Minibinder variants against a Corallincola Nudix hydrolase domain-containing protein

The target was a Nudix hydrolase domain-containing protein from Corallincola.

Target sequence: MKYTKQPKDSRSPLVDVQFGVVPFVFDRNELKVVLITSRSNKKKWLFPKGHDEPHLSHKEVARTEAYEEAGLLGIVGAKRHAKSFSRLTGGRQRQLQFYPMEVTMLLRSWPEQAQRQRCIVSIPKALQLVQCRHLKQILLRMVNQLHTQEQAS

Starting binder sequence: MKLKLYLAKNKDNGWGQEGDVDDLTPKQRKELIKEIKSILYAYETGNPKYKKSESEEIEDTIKELREALEILEAHQ

The two are predicted to dock like this:
Amino acid sequence: MKYTKQPKDSRSPLVDVQFGVVPFVFDRNELKVVLITSRSNKKKWLFPKGHDEPHLSHKEVARTEAYEEAGLLGIVGAKRHAKSFSRLTGGRQRQLQFYPMEVTMLLRSWPEQAQRQRCIVSIPKALQLVQCRHLKQILLRMVNQLHTQEQAS
Amino acid sequence: MKLKLYLAKNKDNGWGQEGDVDDLTPKQRKELIKEIKSILYAYETGNPKYKKSESEEIEDTIKELREALEILEAHQ
Repeated sequence: MKYTKQPKDSRSPLVDVQFGVVPFVFDRNELKVVLITSRSNKKKWLFPKGHDEPHLSHKEVARTEAYEEAGLLGIVGAKRHAKSFSRLTGGRQRQLQFYPMEVTMLLRSWPEQAQRQRCIVSIPKALQLVQCRHLKQILLRMVNQLHTQEQAS
Repeated sequence: MKLKLYLAKNKDNGWGQEGDVDDLTPKQRKELIKEIKSILYAYETGNPKYKKSESEEIEDTIKELREALEILEAHQ
């Protein structure tokens, strides 16, 4: 398999940017989140996310991925959290940007249902299931944000 | 008798149950209608992102979305 190198890209940051949601519900005053499994590794739990699309805002990309990957519809908040890091191999910089999503409806059928599992779990359980430290950090920042917003009201 | 949707509500041993459409806030109803219409429109017009899947789940999803939209709009 052959790859063609693009000369102008060596000058720019080689950033692989993805947009997604941290989907949440309140269960009798307890905050819970929705997780899905990776398509390539069914033991790896993560949040819905995907790459930019030419005709969608970043928030719309995140909303679309929540629908396609996790079968979730709801209200996507404006305040996002981001993490930038280098991959272990390849050396390319990654950036993940996540918006909060208050889930209104869980679809019983959704586009990637056959390739992914979906669960709703407590925050402590989510921290156990999510192995990626960057996703754990995003989750914790989101939880703090949601609790601060609750206190202000 | 109230119209029902399969909502993100807790039930014994799982999540998801029929919930009363009247329990949704006006914002939740409006955003659901908008989002469902947007998704259905993309499928109807052949948006490449939405039509690339061969999954039978898409056919079932379209049916579920159409049924939900009918319920939401009948409540308006």

All structures and binding effects described here were computed, and none were measured.

The first variant, carrying A8V, I39V, K49E and E57A, was predicted to bind worse than the starting design, which remained the incumbent. Binder Lys49 had lain against target Thr64 and formed a salt bridge with Glu68, whereas Glu49 found no lasting partner, plausibly because like charges repel. Binder Val39 still met target Tyr67, but the pose shifted, and no single change could be blamed.

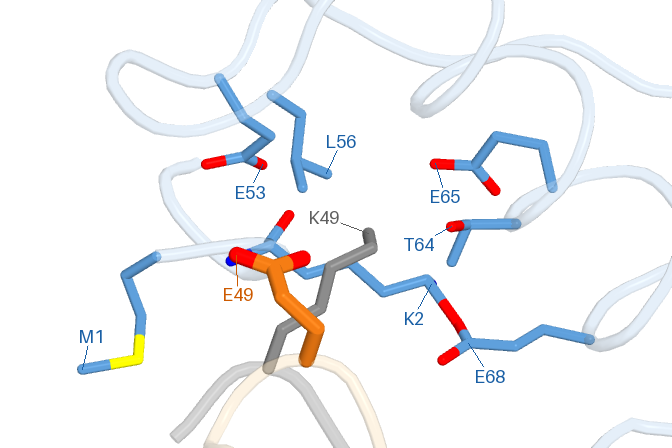
K49E near target Thr64, Glu65 and Glu68, with the old side chain gray, the new one orange and target residues blue. Each close-up shows one of several predicted models, with close polar atoms joined by dashes; the description keeps to bonds found in a majority of the models.

Combining N10L, N47E, D60V and L65V was predicted to impair binding severely. Binder Leu65, in the second helix, had rested against target Leu107, which a shorter valine might not reach. The other replaced residues had made little or no contact. The variant could not be placed reliably on the target, so the cause remained uncertain.

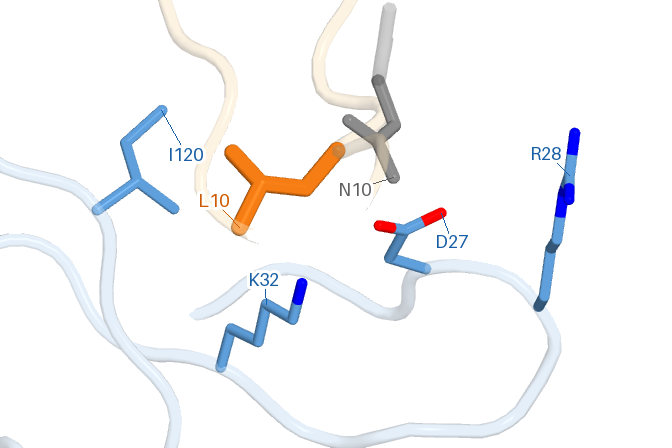
N10L with target Asp27, Arg28, Lys32 and Ile120.

For L24A, L32H, I36V and Y43Q, the predicted effect was strongly negative. In the binder's first helix, Leu32 had covered target Leu73 and Met105, and Ile36 had also met Leu73. In a shifted pose, His32 hydrogen-bonded to target Thr104 instead, Val36 only grazed the patch, and Gln43 lost the tyrosine's hydrogen bond to target Tyr67. Poorer coverage of this hydrophobic surface probably contributed.

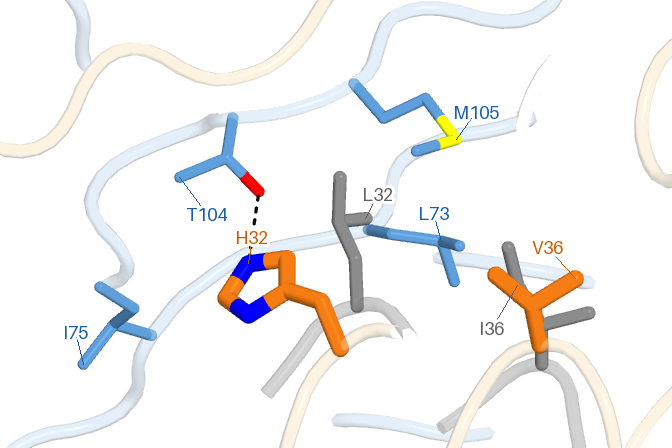
L32H and I36V with target Leu73, Ile75, Thr104 and Met105.

A variant with L24F, S55R, I58E and E64K was predicted to destabilize the complex greatly. Binder Glu64 had accepted hydrogen bonds from the backbone of target Arg108 and Ser109, a role that lysine's amino group cannot fill. I58E also put a charge where the binder had met target Pro111. Either could have mattered, but no dependable pose emerged.

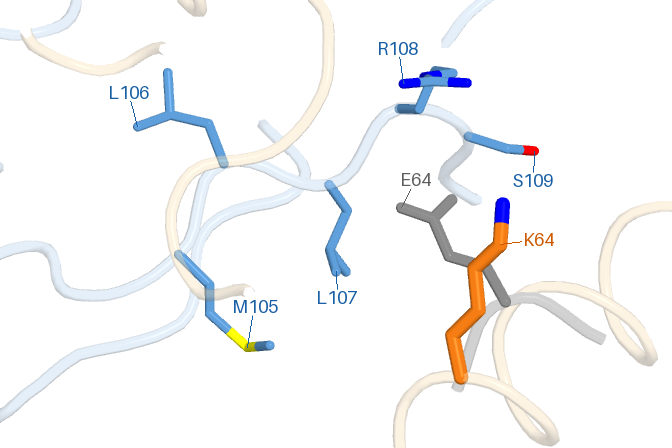
E64K beside the target loop from Leu106 to Ser109.

Y6L, L24D, K27M and K49L together were predicted to make binding much worse. They replaced the binder side chains that had met target Arg108 (Tyr6), Ile75 (Lys27) and Glu68 (Lys49), and made a nonpolar loop position acidic. The modelled placement was too uncertain to show what the new residues did.

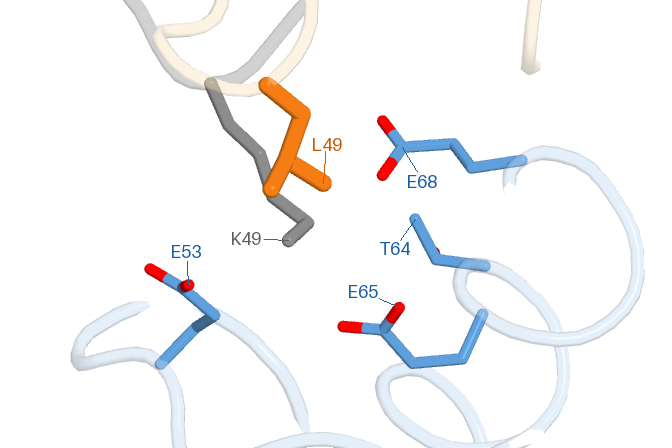
K49L, overlaid on the earlier pose, with target Glu53, Thr64, Glu65 and Glu68.

The pair I39V and Y50W had a large negative predicted effect. Both binder positions kept their contact with target Tyr67, and Trp50 also reached Pro111. However, the pose moved, separating binder Ile36 from target Leu73 and binder Ile58 from Pro111. The altered side-chain sizes around Tyr67 may have unseated the helices.

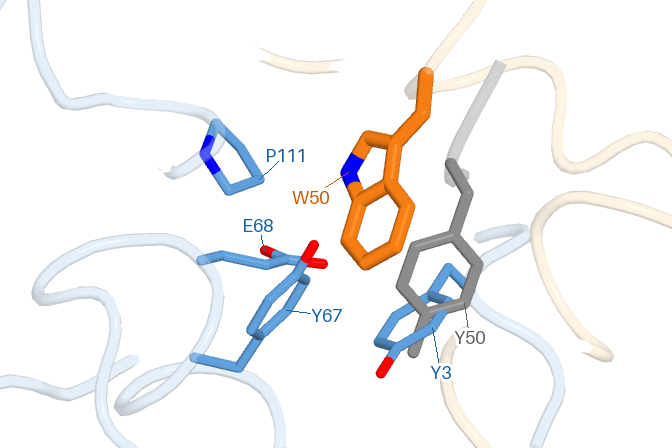
Y50W with target Tyr67, Glu68 and Pro111, the old binder overlaid on the new pose.

The variant with K9Y, W15Y, Y43K and E57K was predicted to improve binding and became the incumbent. Binder Glu57 had only skirted the target stretch from Ser109 to Ala114, whereas Lys57 lay against Gln113 and hydrogen-bonded through its backbone to Ser109. Binder Tyr9 brushed the target around Asp27, and Tyr15 preserved the contact with Ile120. Lys43 gave up the hydrogen bond to target Tyr67, which therefore appeared dispensable.

Unchanged binder residues also settled differently. Ala8 now formed a backbone hydrogen bond with target Thr104, Lys49 met target Leu56 and Glu60, and Lys51 formed a salt bridge with target Glu53. The gain could not be assigned to any one change.

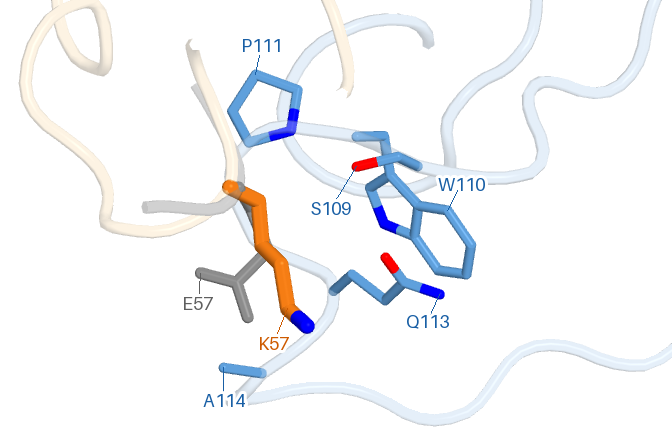
E57K with target Ser109, Trp110, Pro111, Gln113 and Ala114.

Adding K49I and R66K left predicted binding about the same, and neither was kept. Binder Ile49 retained the nonpolar contact with target Leu56 but lost the salt bridge to Glu60, suggesting that this charge pair added little overall. Position 66 had no persistent contact with either side chain.

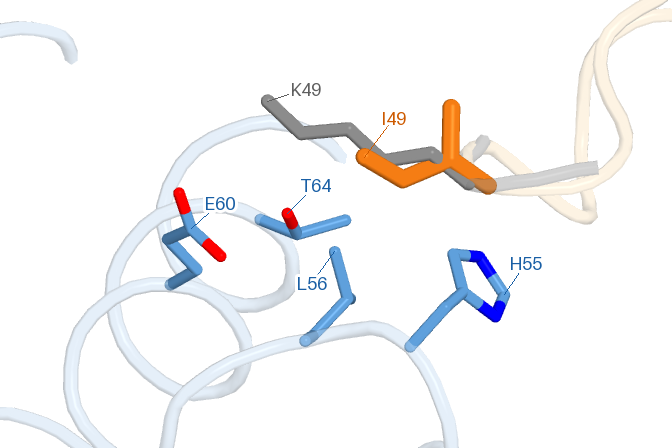
K49I with target His55, Leu56, Glu60 and Thr64.

With A8V, Y15F, K57I and E64L, the binder was predicted to bind far worse. Its Ala8 had fitted against target Val103, Thr104 and Leu106, but Val8 made only slight contact and lost the backbone hydrogen bond, perhaps for lack of room. Binder Leu64 could not accept the hydrogen bonds from the target's Arg108 and Ser109 backbone, and Ile57 lost its bond to Ser109. New contacts from Phe15 to target Val25 and from Ile57 to target Pro111 apparently did not compensate.

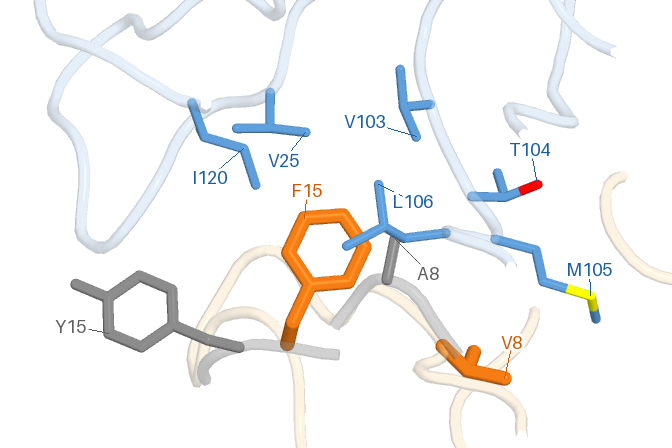
A8V and Y15F with target Val25, Val103, Thr104, Leu106 and Ile120, the old binder overlaid on the new pose.

D12V, I39L, T61S and L65F were together predicted to destabilize the complex. Binder Thr61 had nestled against target Tyr67, Ser109 and Trp110 and hydrogen-bonded to the loop backbone. Ser61, lacking the methyl group, kept only a bond to Ser109. The bulkier Phe65 reached target Tyr67 as well as Leu107, but the pose shifted. A poorer fit at this site was a plausible cause.

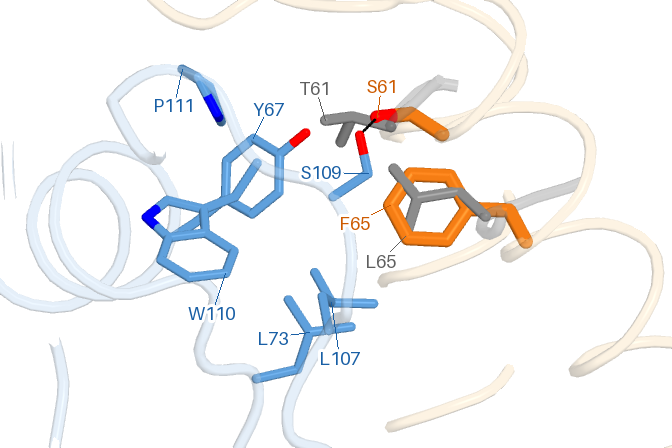
T61S and L65F with target Tyr67, Leu107, Ser109 and Trp110.

The predicted effect of Y6F, A8L, Y15V and E35A was large and negative. The binder's strand rearranged, with Leu5 and Leu7 pairing with the backbone of target Arg108 and Leu106, while position 8 lost its bond to Thr104. This again suggested that a larger residue there disturbed the fit. Binder Val15 no longer reached target Ile120, and Ala35 lost the glutamate's salt bridge to target Arg63 and its contact with Leu73.

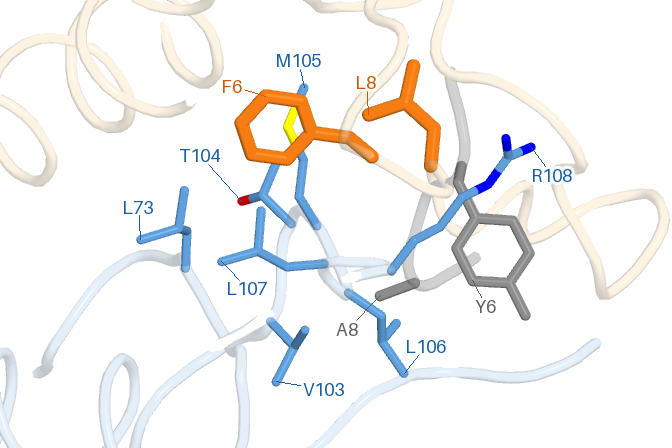
Y6F and A8L with target Leu73 and the stretch from Val103 to Arg108.

D23E with K49I made no appreciable difference to predicted binding, and the incumbent stood. Binder position 23 stayed clear of the target, while Ile49 again held on to target Leu56 and gave up Glu60.

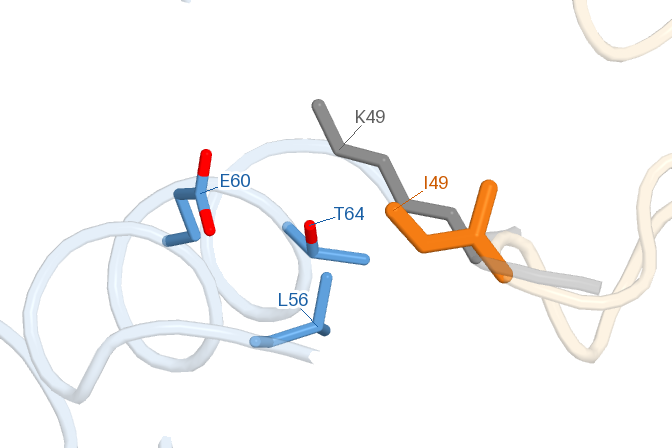
K49I with target Leu56, Glu60 and Thor64's side of the helix.

Pairing L3K with K49I was likewise predicted to leave binding essentially unchanged, and was not adopted. Binder position 3 had no regular partner before or after, and Ile49 behaved as it had previously. Binder Tyr6 exchanged target Arg108 for Thr104 with no evident net effect.

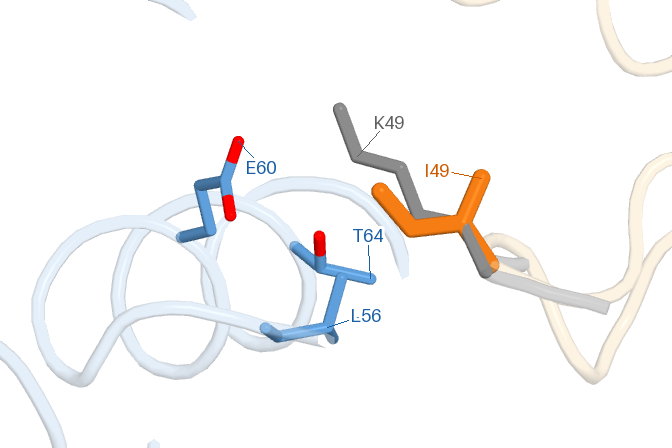
K49I shown against target Leu56, Glu60 and Thr64.

K49Q and D60F were predicted to impair binding greatly, and the complex could not be modelled with confidence. Binder Asp60 had only grazed target Ser109. Because isoleucine had been tolerated at position 49, loss of the salt bridge alone was an unlikely explanation. Glutamine may have suited target Leu56 poorly, or the large phenylalanine may have disturbed the binder's second helix.

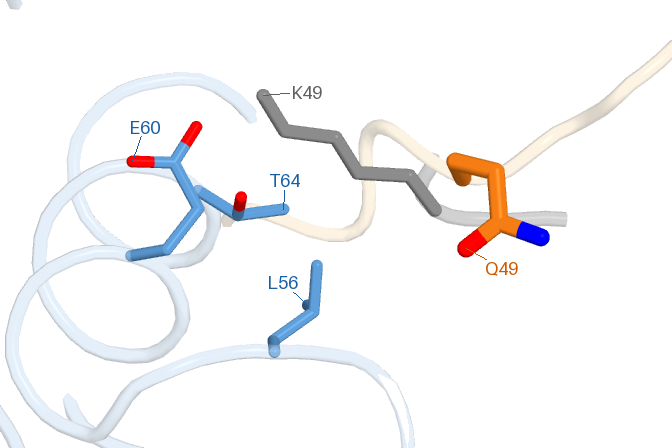
K49Q, overlaid on the earlier pose, with target Leu56, Glu60 and Thr64.

The variant carrying N10S and D23E was predicted to bind better and replaced the incumbent. Binder Asn10 had brushed target Asp27, but neither Ser10 nor Glu23 made sustained contact, so their own contacts did not explain the gain. Nearby, binder Tyr15 acquired a hydrogen bond to Asp27 and contact with target Val25, and binder Tyr6 reached target Leu107. The smaller serine may have let its loop settle closer, although it was never tested alone.

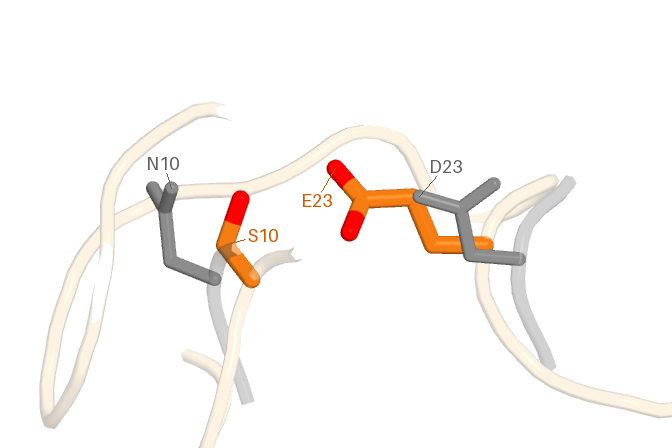
N10S and D23E, with no target residue close enough to be drawn.

For K11E and K57Q, the predicted effect was negative. Binder Glu11 gained a salt bridge with target Lys32, and Gln57 kept the lysine's contacts with target Ser109 and Gln113. However, binder Tyr6 lost its backbone hydrogen bond to target Leu106 and its side-chain contacts with Leu106 and Leu107. The new charge pair may have drawn the strand out of position.

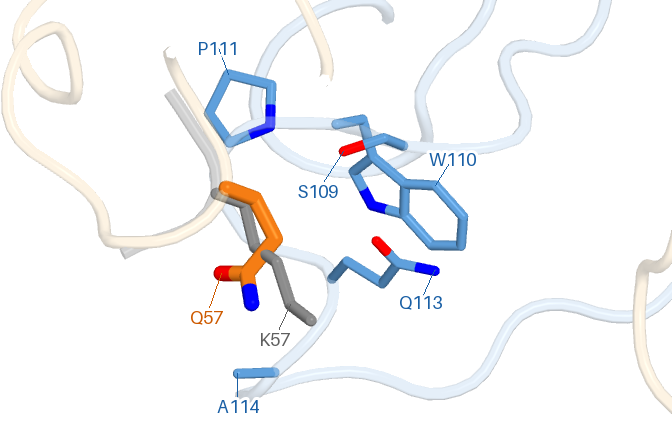
K57Q with the target stretch from Ser109 to Ala114.

Q28I with E35D was predicted to impair binding. Binder Ile28 still met target Thr104 but could not reproduce the glutamine's hydrogen bond to Glu102. Binder Glu35 had extended along target Arg63 and Leu73 to hydrogen-bond with the Gly74 backbone, and Asp35 appeared too short to do so. Binder Tyr6 again lost its backbone pairing with target Leu106.

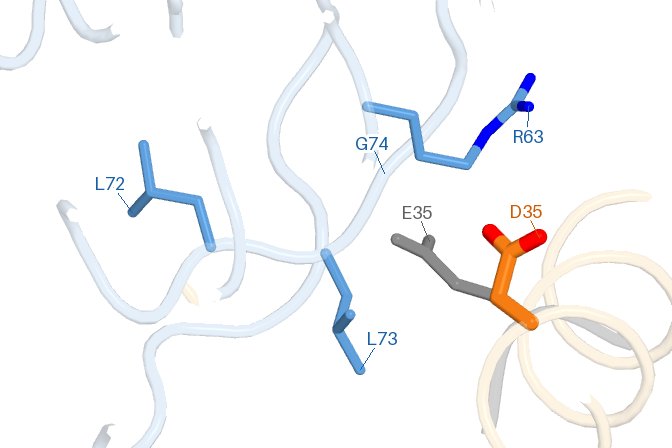
E35D with target Arg63, Leu72, Leu73 and Gly74.

The best design therefore carried K9Y, N10S, W15Y, D23E, Y43K and E57K. It was predicted to bind far better than the starting design, with a confidently modelled interface.

Final binder sequence: MKLKLYLAYSKDNGYGQEGDVDELTPKQRKELIKEIKSILYAKETGNPKYKKSESEKIEDTIKELREALEILEAHQ

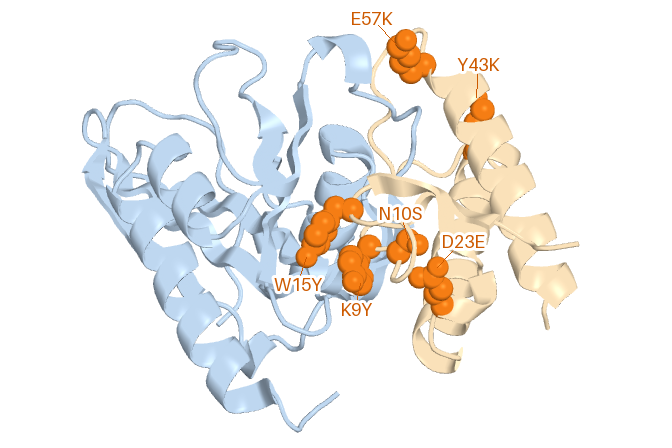
The final complex, with the target pale blue, the binder pale orange and side chains that differ from the start as orange spheres.

Because changes were always tested in groups, the preferences at individual positions remained inferences. The predictions favored backbone pairing of binder Tyr6 and a small Ala8 with target Leu106 and Thr104, next to Tyr15 reaching target Val25, Asp27 and Ile120. They favored hydrophobic Leu32 and Ile36 over the target's Leu73 and Met105 patch, and Ile39, Tyr50 and Leu65 around target Tyr67. Polar anchors of the right length completed the interface: binder Gln28 to target Glu102, Glu35 to the Gly74 backbone, and Thr61 and Glu64 to the backbone from Arg108 to Trp110, with Lys57 alongside. Binder position 49 accepted lysine or isoleucine against target Leu56.

The predictions argued against enlarging binder position 8, putting smaller or polar residues over the hydrophobic patch, resizing the side chains around target Tyr67, and shortening or removing the glutamates at 35 and 64. A new salt bridge or nonpolar contact did not bring better predicted binding when established backbone hydrogen bonds were lost with it.